The target was a CYTH domain-containing protein from Microlunatus, with this sequence: MGTEFEHKLVVRSEEWRAAVTASSSLSQAYLCTKPGMAIRVRLVDDTTGYLTIKGKQVGIGRPEYEYEIPADDARALLAMPADGVAIAKTRHELGGEWSGWIVDEFAGANAGLVMAELEVPAEDTPWEVPVWAGENVTSDHRYTNAELFTHPYAHWSKD

The site spanned several strands, adjoining loops and a helix, combining hydrophobic side chains with acidic and basic ones. The binder began as this 86-residue minibinder: GDDDDSEFFAELLQMFLELLREHDNEELLVLPVIRFLRLIRQMREMMREAGGDSPEERAKAREMFMRAFEDFLEEAQEEFEEANNQ

Predicted complex (target, then binder):
Amino acid sequence: MGTEFEHKLVVRSEEWRAAVTASSSLSQAYLCTKPGMAIRVRLVDDTTGYLTIKGKQVGIGRPEYEYEIPADDARALLAMPADGVAIAKTRHELGGEWSGWIVDEFAGANAGLVMAELEVPAEDTPWEVPVWAGENVTSDHRYTNAELFTHPYAHWSKD
Amino acid sequence: GDDDDSEFFAELLQMFLELLREHDNEELLVLPVIRFLRLIRQMREMMREAGGDSPEERAKAREMFMRAFEDFLEEAQEEFEEANNQ
């Protein structure tokens, strides 16, 4: 399973809240982004840090490596000067009829943005749009975390 | 204390990130990043073992790690330069 298939949708309403089985606070920053590579730091619940490296997608595969790091290291990295604004969000994992879905509630510079994600084993895996979901934004680069880091939701114009 | 070690780690990562940003061959950058993370993990274990004994032993451990880190940066840069020349 070298390729992950993920659908990304905006969230319109609140019915998903009753299905939440776990929640985590995430703070993250992109330490290096260039075509074909990203290095991300993430702090989860102020207790566990992660450093993630994604390599260039070649054919159908993409190298991805994630290392747990001490929370203090993650805090130091998040405090470094960066080319973007650290992303703060609460990640909710859903169960029941929506098992496999997550809902991210963004805060800070991305406040007001609520997005859902579903990872499926194959591109043609059947799935249905939940009653609480809206527009499918999977192909909209503005909604990627890497783009939100450098161009947060607060800066989006209705022009 | 431990905050000083985290700031030290962050500074080392910044030095390594500057080297990565200077190169265009992403395929060659992934493995050196993994080696960097393993080196940092080894450094933290050495510092943890030394830190309970004395400030002098912690300073010696940090100095030894800096030499290993400088060797790592030099090796990574040579590998990047060889790949670019081929």

All structures and binding outcomes here were predicted by computation, and none was measured. Each mutant was made from the best design so far, called the template, and compared with it.

The first mutant changed binder glycine 1 to serine and isoleucine 40 to tyrosine. Neither original residue had assignable contacts, because the starting design could not be placed reliably on the target. According to the structural model, the pair increased binding, and this mutant became the template. Tyr40, in helix 2, lay against target Ile69 and Asp73 and hydrogen-bonded to the latter, while Ser1 found no lasting partner. That suggested tyrosine as the contributor, although the mutations were not tested separately.

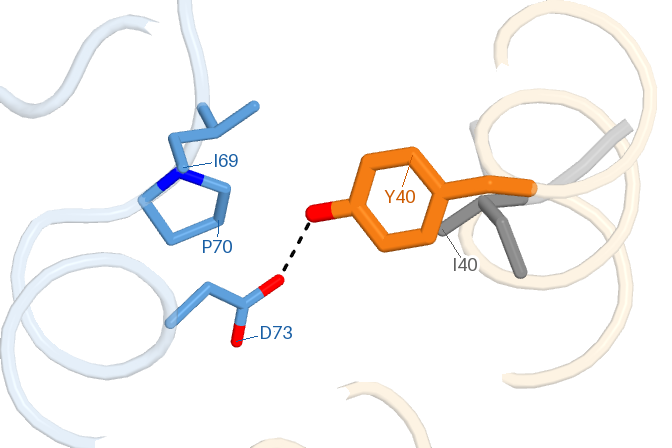
Isoleucine 40 to tyrosine, with the old side chain gray, the new one orange, and target Ile69, Pro70 and Asp73 blue. Only one of the repeated predictions is pictured each time, with dashes for its possible hydrogen bonds; the text counts only contacts that most of the models share.

Next came serine 6 to tryptophan, in helix 1. The serine had touched target Asp72 and Asp73, hydrogen-bonding to both the backbone and side chain of Asp73. With this mutation, predicted affinity fell sharply, and the template was kept. The binder no longer had a dependable placement, probably because the bulky indole could not fit so close to the target helix.

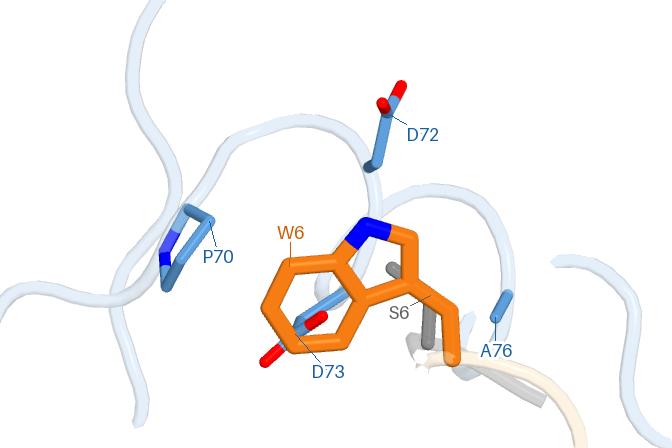
Serine 6 to tryptophan, overlaid on the template's pose beside target Pro70, Asp72, Asp73 and Ala76.

Aspartate 2 to asparagine and aspartate 3 to proline replaced two negative binder charges near target Asp72. The pair was predicted to leave the interaction essentially alone and was not carried forward. Neither new residue held a contact, though binder Ala10 gained one with target Leu77. Any repulsion at this end of the chain had presumably cost little.

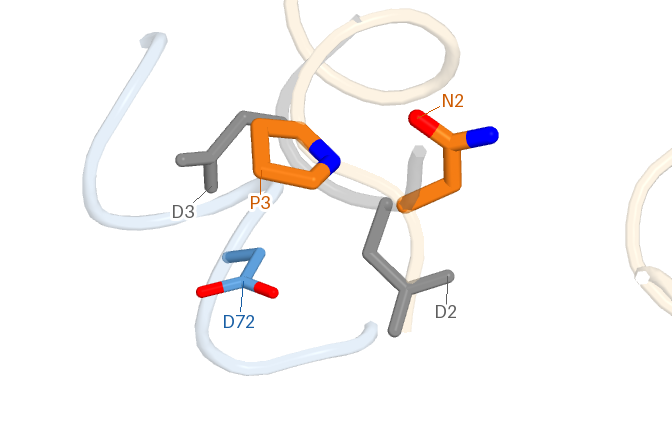
Aspartate 2 to asparagine and aspartate 3 to proline, near target Asp72.

Phenylalanine 9 to tyrosine added a hydroxyl to a helix 1 ring that had rested on target Asp73 and Leu77. The mutant's modelled grip was looser than before, so the template stood. Tyr9 only grazed Asp73 and no longer met Leu77, suggesting that the longer, more polar ring was poorly accommodated.

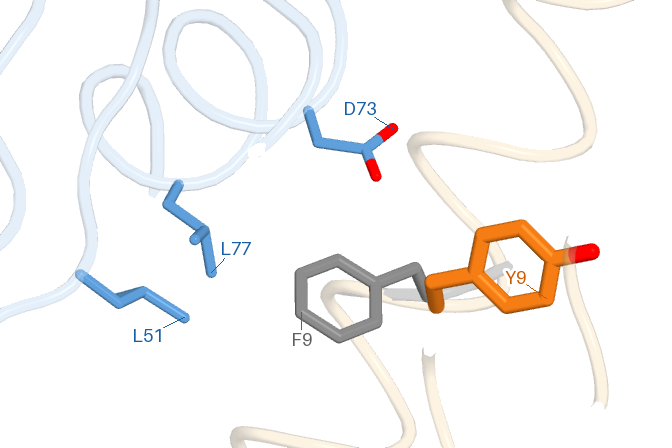
Phenylalanine 9 to tyrosine, with target Leu51, Asp73 and Leu77.

Glutamate 26 to lysine reversed the charge of a helix 2 residue that had leaned on target Pro35. With this applied, binding was expected to weaken, and the mutation was dropped. Lys26 made no persistent contact. A positive charge may have been unwelcome in a region that included target Lys34 and Lys56.

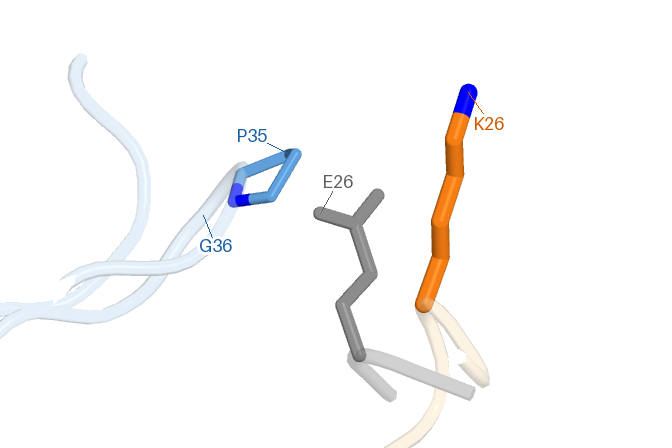
Glutamate 26 to lysine, beside target Pro35 and Gly36.

Leucine 17 to methionine altered a helix 1 residue that had just brushed target Leu31, Cys32 and Ile39. For this mutant, the computed interface bound worse, and leucine stayed. Met17 settled against Leu31 and Ile39, and binder Ala10 reached target Leu77, but binder Phe9 lost target Asp73 and Leu77. The local gain may have come at the price of shifting the helix.

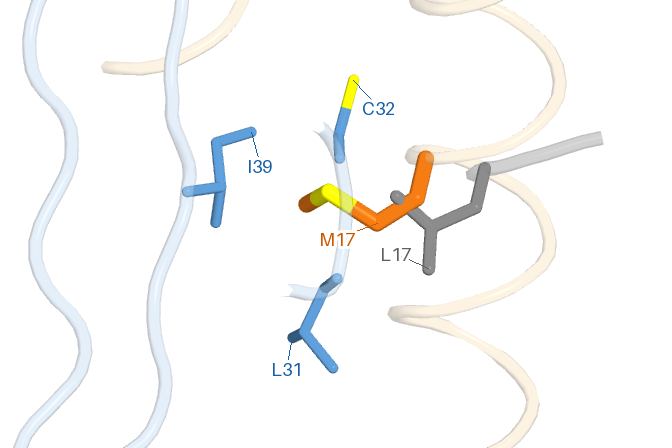
Leucine 17 to methionine, with target Leu31, Cys32 and Ile39.

Arginine 21 to glutamate replaced a helix 1 residue that had hydrogen-bonded to the backbone of target Leu31. In the model, binding was about the same, and the template was retained. Glu21 skimmed target Lys34, and binder Val33 picked up target Met37. The lost hydrogen bond was apparently either dispensable or compensated.

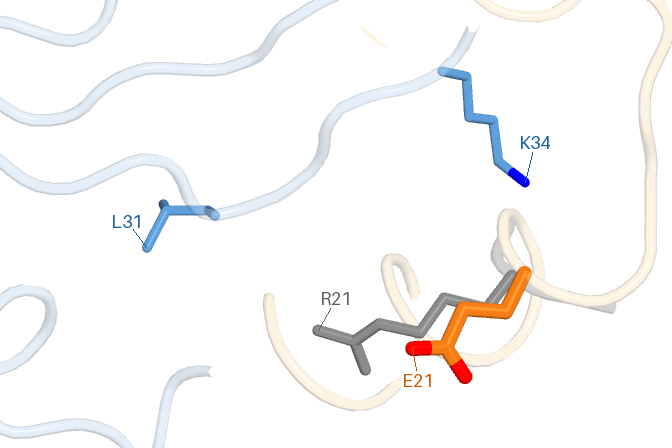
Arginine 21 to glutamate, near target Leu31 and Lys34.

Serine 6 to threonine added a methyl group to the residue nestled against target Asp72 and Asp73. Predicted affinity fell, and the mutation was set aside. Thr6 kept the hydrogen bond to the Asp73 side chain but lost the one to its backbone, and binder Phe9 came away from the target. Holding that bond with a branched side chain may have displaced helix 1.

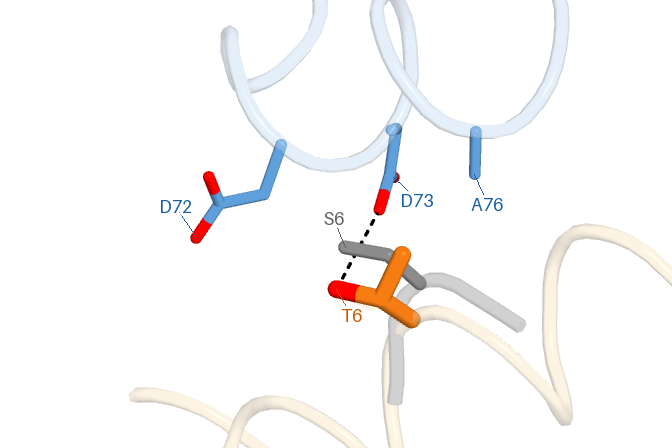
Serine 6 to threonine, with target Asp72, Asp73 and Ala76.

Valine 33 to serine put a small polar residue where helix 2 had pressed on target Ile39 and Ile53. This mutation strengthened the predicted interaction and entered the template. Ser33 retained only Ile53, which binder Ile34 now also reached, while binder Arg21 lost its hydrogen bond. The smaller side chain perhaps let helix 2 seat better against the strands.

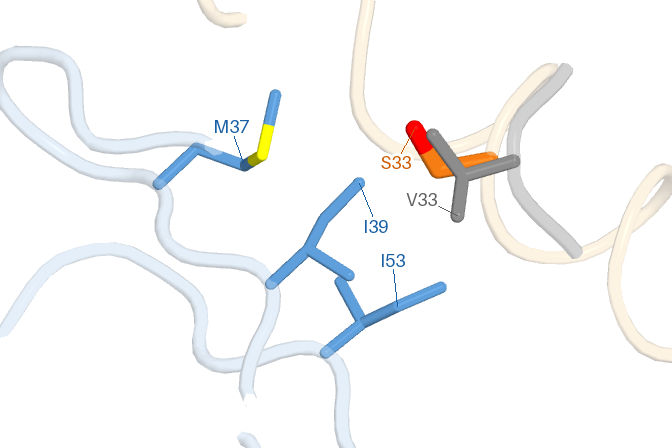
Valine 33 to serine, with target Met37, Ile39 and Ile53.

One mutant combined leucine 13 to methionine, histidine 23 to tyrosine and valine 30 to leucine. Leu13 in helix 1 had touched target Leu77, His23 in the loop had made a backbone hydrogen bond to target Lys34, and Val30 in helix 2 had met target Met37. The modelled grip was tighter than before, and all three were carried forward. Met13 spread across target Leu31, Leu51, Leu77 and Met80, while the other two kept the same partners. Binder Ala10 gained a contact, and binder Phe9 and Ile34 lost packing. Flexible methionine filling a hydrophobic patch was a plausible explanation, but its effect was not isolated.

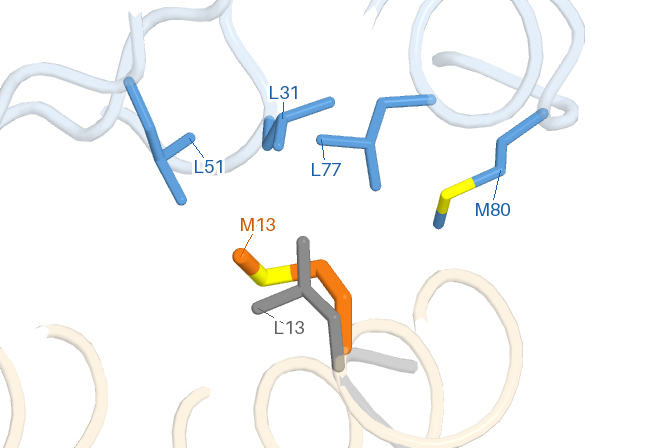
Leucine 13 to methionine, among target Leu31, Leu51, Leu77 and Met80.

Helix 2 then received glutamate 26 to threonine, leucine 30 to methionine and arginine 41 to glutamine. The old residues had touched target Gly36, Met37 and Tyr67, respectively. Binding was expected to persist about unchanged, so none was adopted. Thr26 met target Lys34, Gly36 and Met37 and hydrogen-bonded to the Pro35 backbone. Met30 added target Ile53, Gly55 and Tyr65, and Gln41 stayed on Tyr67. The contacts did not explain why this broader footprint brought no benefit.

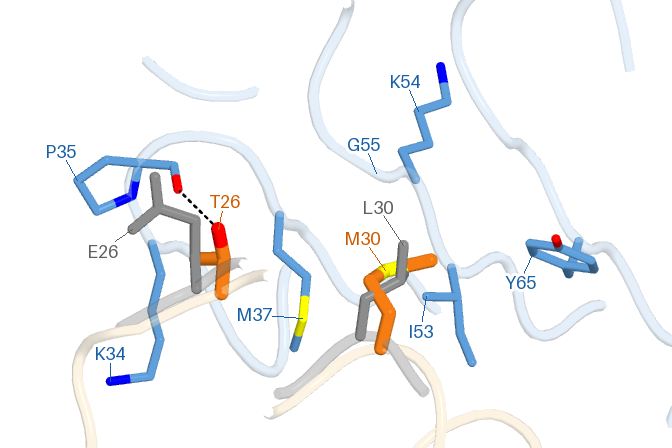
Leucine 30 to methionine and glutamate 26 to threonine, with target residues including Pro35, Met37, Ile53 and Tyr65.

Lysine 60 to alanine trimmed a helix 3 residue that had no regular partner on the target. The computed interface bound much as before, and the template stood. Ala60 likewise stayed out of contact, which probably accounted for the result.

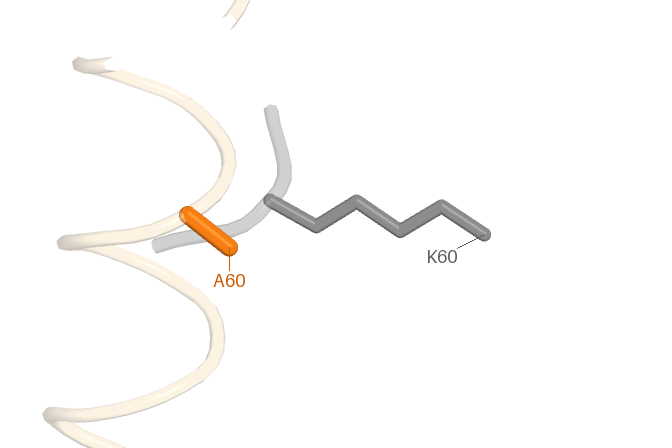
Lysine 60 to alanine, with no target residue close enough to draw.

Methionine 13 to phenylalanine, leucine 20 to methionine and leucine 30 to serine were made together. Met13 had occupied the patch around target Leu77, Leu20 had made a backbone hydrogen bond to target Lys34, and Leu30 had covered target Met37. According to the model, binding decreased greatly, and the set was discarded. Phe13 exchanged target Met80 for Ile39, Met20 kept the bond and added target Met37 and Ile39, and Ser30 lost contact. A rigid ring at 13 or missing hydrophobic cover at 30 could have been responsible, though Met20 could not be excluded.

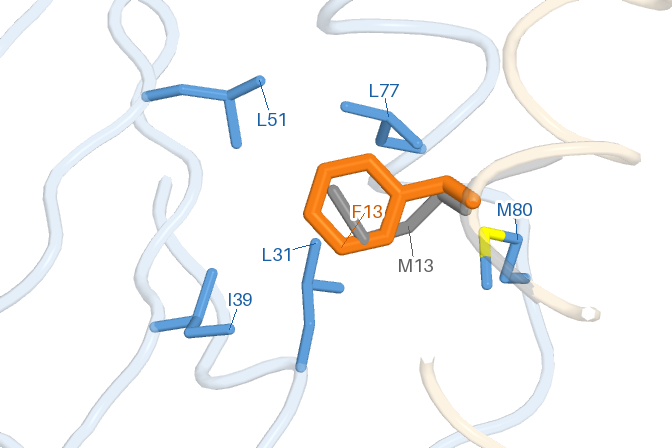
Methionine 13 to phenylalanine, among target Leu31, Ile39, Leu51, Leu77 and Met80.

Leucine 37 to alanine shortened a helix 2 side chain that had lain against target Leu51, Ile53 and Tyr67. With this mutation, predicted affinity rose, giving a new template. Ala37 kept only Tyr67, while binder Arg44 reached target Pro70 and binder Ala10 left target Ala76. Leucine may have been propping the helix away from the strands despite its wider contacts.

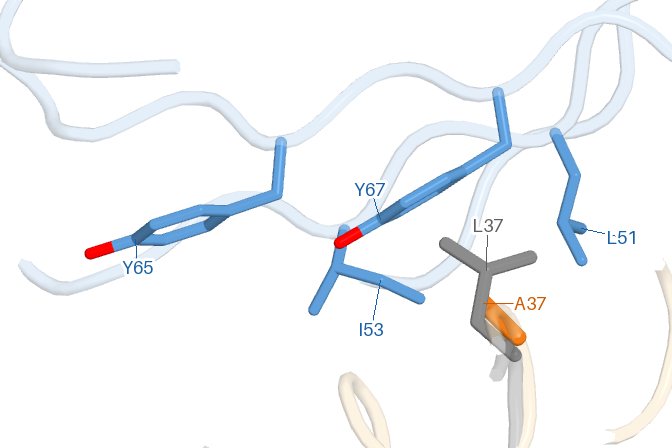
Leucine 37 to alanine, with target Leu51, Ile53, Tyr65 and Tyr67.

Another mutant joined serine 6 to valine, proline 32 to glycine and alanine 68 to arginine. Ser6 had touched target Asp72 and Asp73, hydrogen-bonding to the latter, whereas binder Pro32 in helix 2 and Ala68 in helix 3 had no stable target contacts. The combination strengthened the predicted interaction and was adopted. Val6 touched only Asp72, and Gly32 and Arg68 remained off the interface, but binder Leu30 gained target Gly55 and binder Ser33 gained target Ile39. Removing proline might have relaxed helix 2, although no single mutation could be credited.

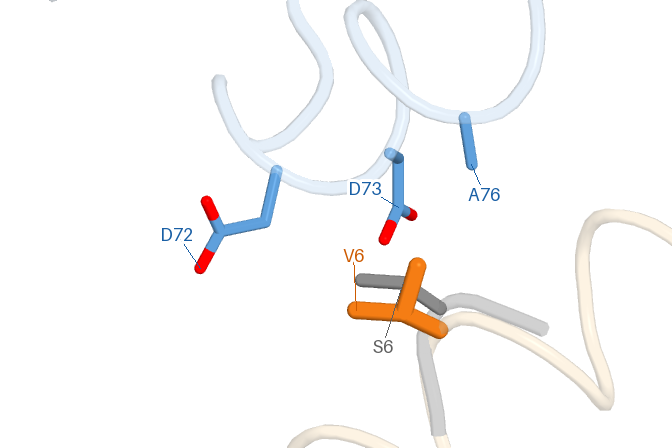
Serine 6 to valine, beside target Asp72, Asp73 and Ala76.

Proline 55 to aspartate changed a helix 3 residue that had stood clear of the interface. The modelled grip was neither appreciably tighter nor looser, and proline was retained. Asp55 also found no partner, so its charge was probably too remote to matter.

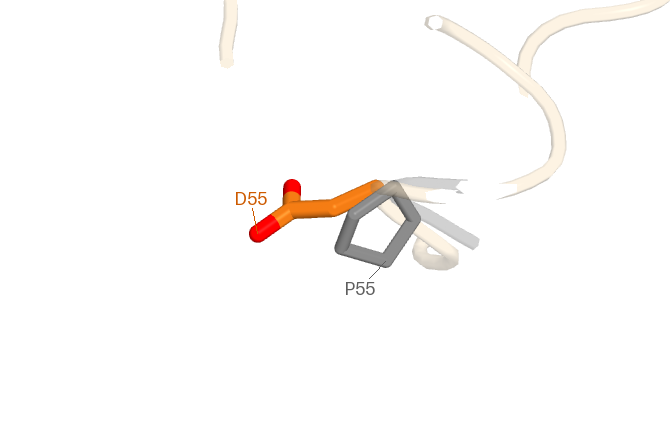
Proline 55 to aspartate, with no target residue near enough to show.

Alanine 37 to isoleucine, tyrosine 40 to phenylalanine and arginine 44 to glutamine all fell in helix 2. In this template, Ala37 had touched target Ile53 and Tyr67, Tyr40 had met target Ile69 and hydrogen-bonded to Asp73, and Arg44 had rested on target Pro70 and formed a salt bridge with Asp73. With these applied, binding was expected to weaken, so the template stayed. Ile37 added target Leu51, Phe40 touched only Leu51, and Gln44 met Ile69 and hydrogen-bonded to Asp73. Binder Glu26 lost its salt bridge to target Lys56, and binder Ser33 lost target Ile39. Renewed bulk at 37 and reduced polar pairing with Asp73 were both plausible causes, but could not be separated.

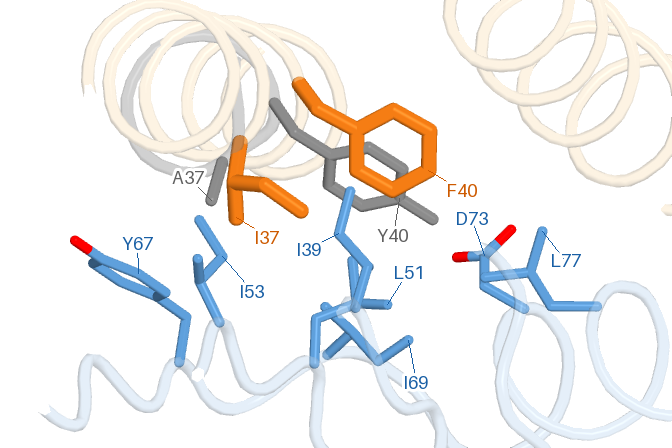
Alanine 37 to isoleucine and tyrosine 40 to phenylalanine, with target residues including Leu51, Ile53, Tyr67, Ile69 and Asp73.

The best design overall carried Ser1, Val6, Met13, Tyr23, Leu30, Gly32, Ser33, Ala37, Tyr40 and Arg68. It had a confidently modelled interface and was predicted to bind far better than the starting design. Its sequence was: SDDDDVEFFAELMQMFLELLREYDNEELLLLGSIRFARLYRQMREMMREAGGDSPEERAKAREMFMRRFEDFLEEAQEEFEEANNQ

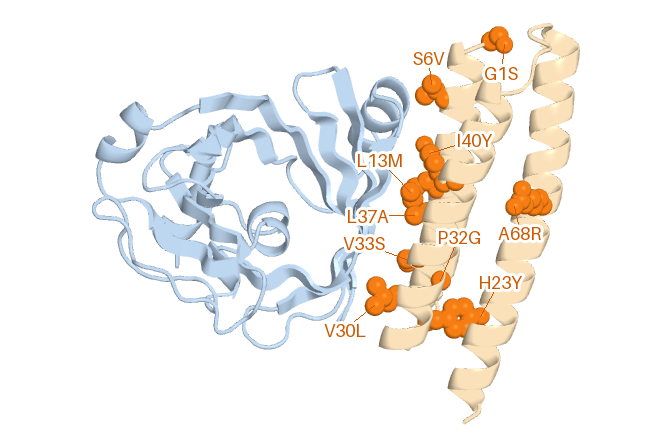
The final complex, with the target pale blue, the binder pale orange, and side chains that differ from the start as orange spheres.

Taken together, the predictions favored two binder helices laid across the target's hydrophobic residues, with polar anchors around them. The preferred design placed flexible Met13 against target Leu31, Leu51 and Leu77, kept Leu17 on target Leu31, and covered target Met37 with hydrophobic Leu30. Single mutations supported small side chains at binder positions 33 and 37, facing target Ile53 and its neighbors. At one edge, binder Tyr40 and Arg44 offered target Asp73 a hydrogen bond and a positive charge, while binder Arg38 and Arg41 engaged target Tyr67. At the other, acidic binder Asp24 and Glu26 paired with target Lys34 and Lys56.

The predictions disfavored tryptophan at binder position 6 strongly, and also threonine at 6, tyrosine at 9, methionine at 17 and lysine at 26. Phenylalanine at 13, serine at 30, isoleucine at 37 and the loss of Tyr40 and Arg44 were suspect only as parts of combinations. Extra contacts alone were an unreliable guide, and the more useful test appeared to be whether a side chain let its whole helix sit comfortably on the target.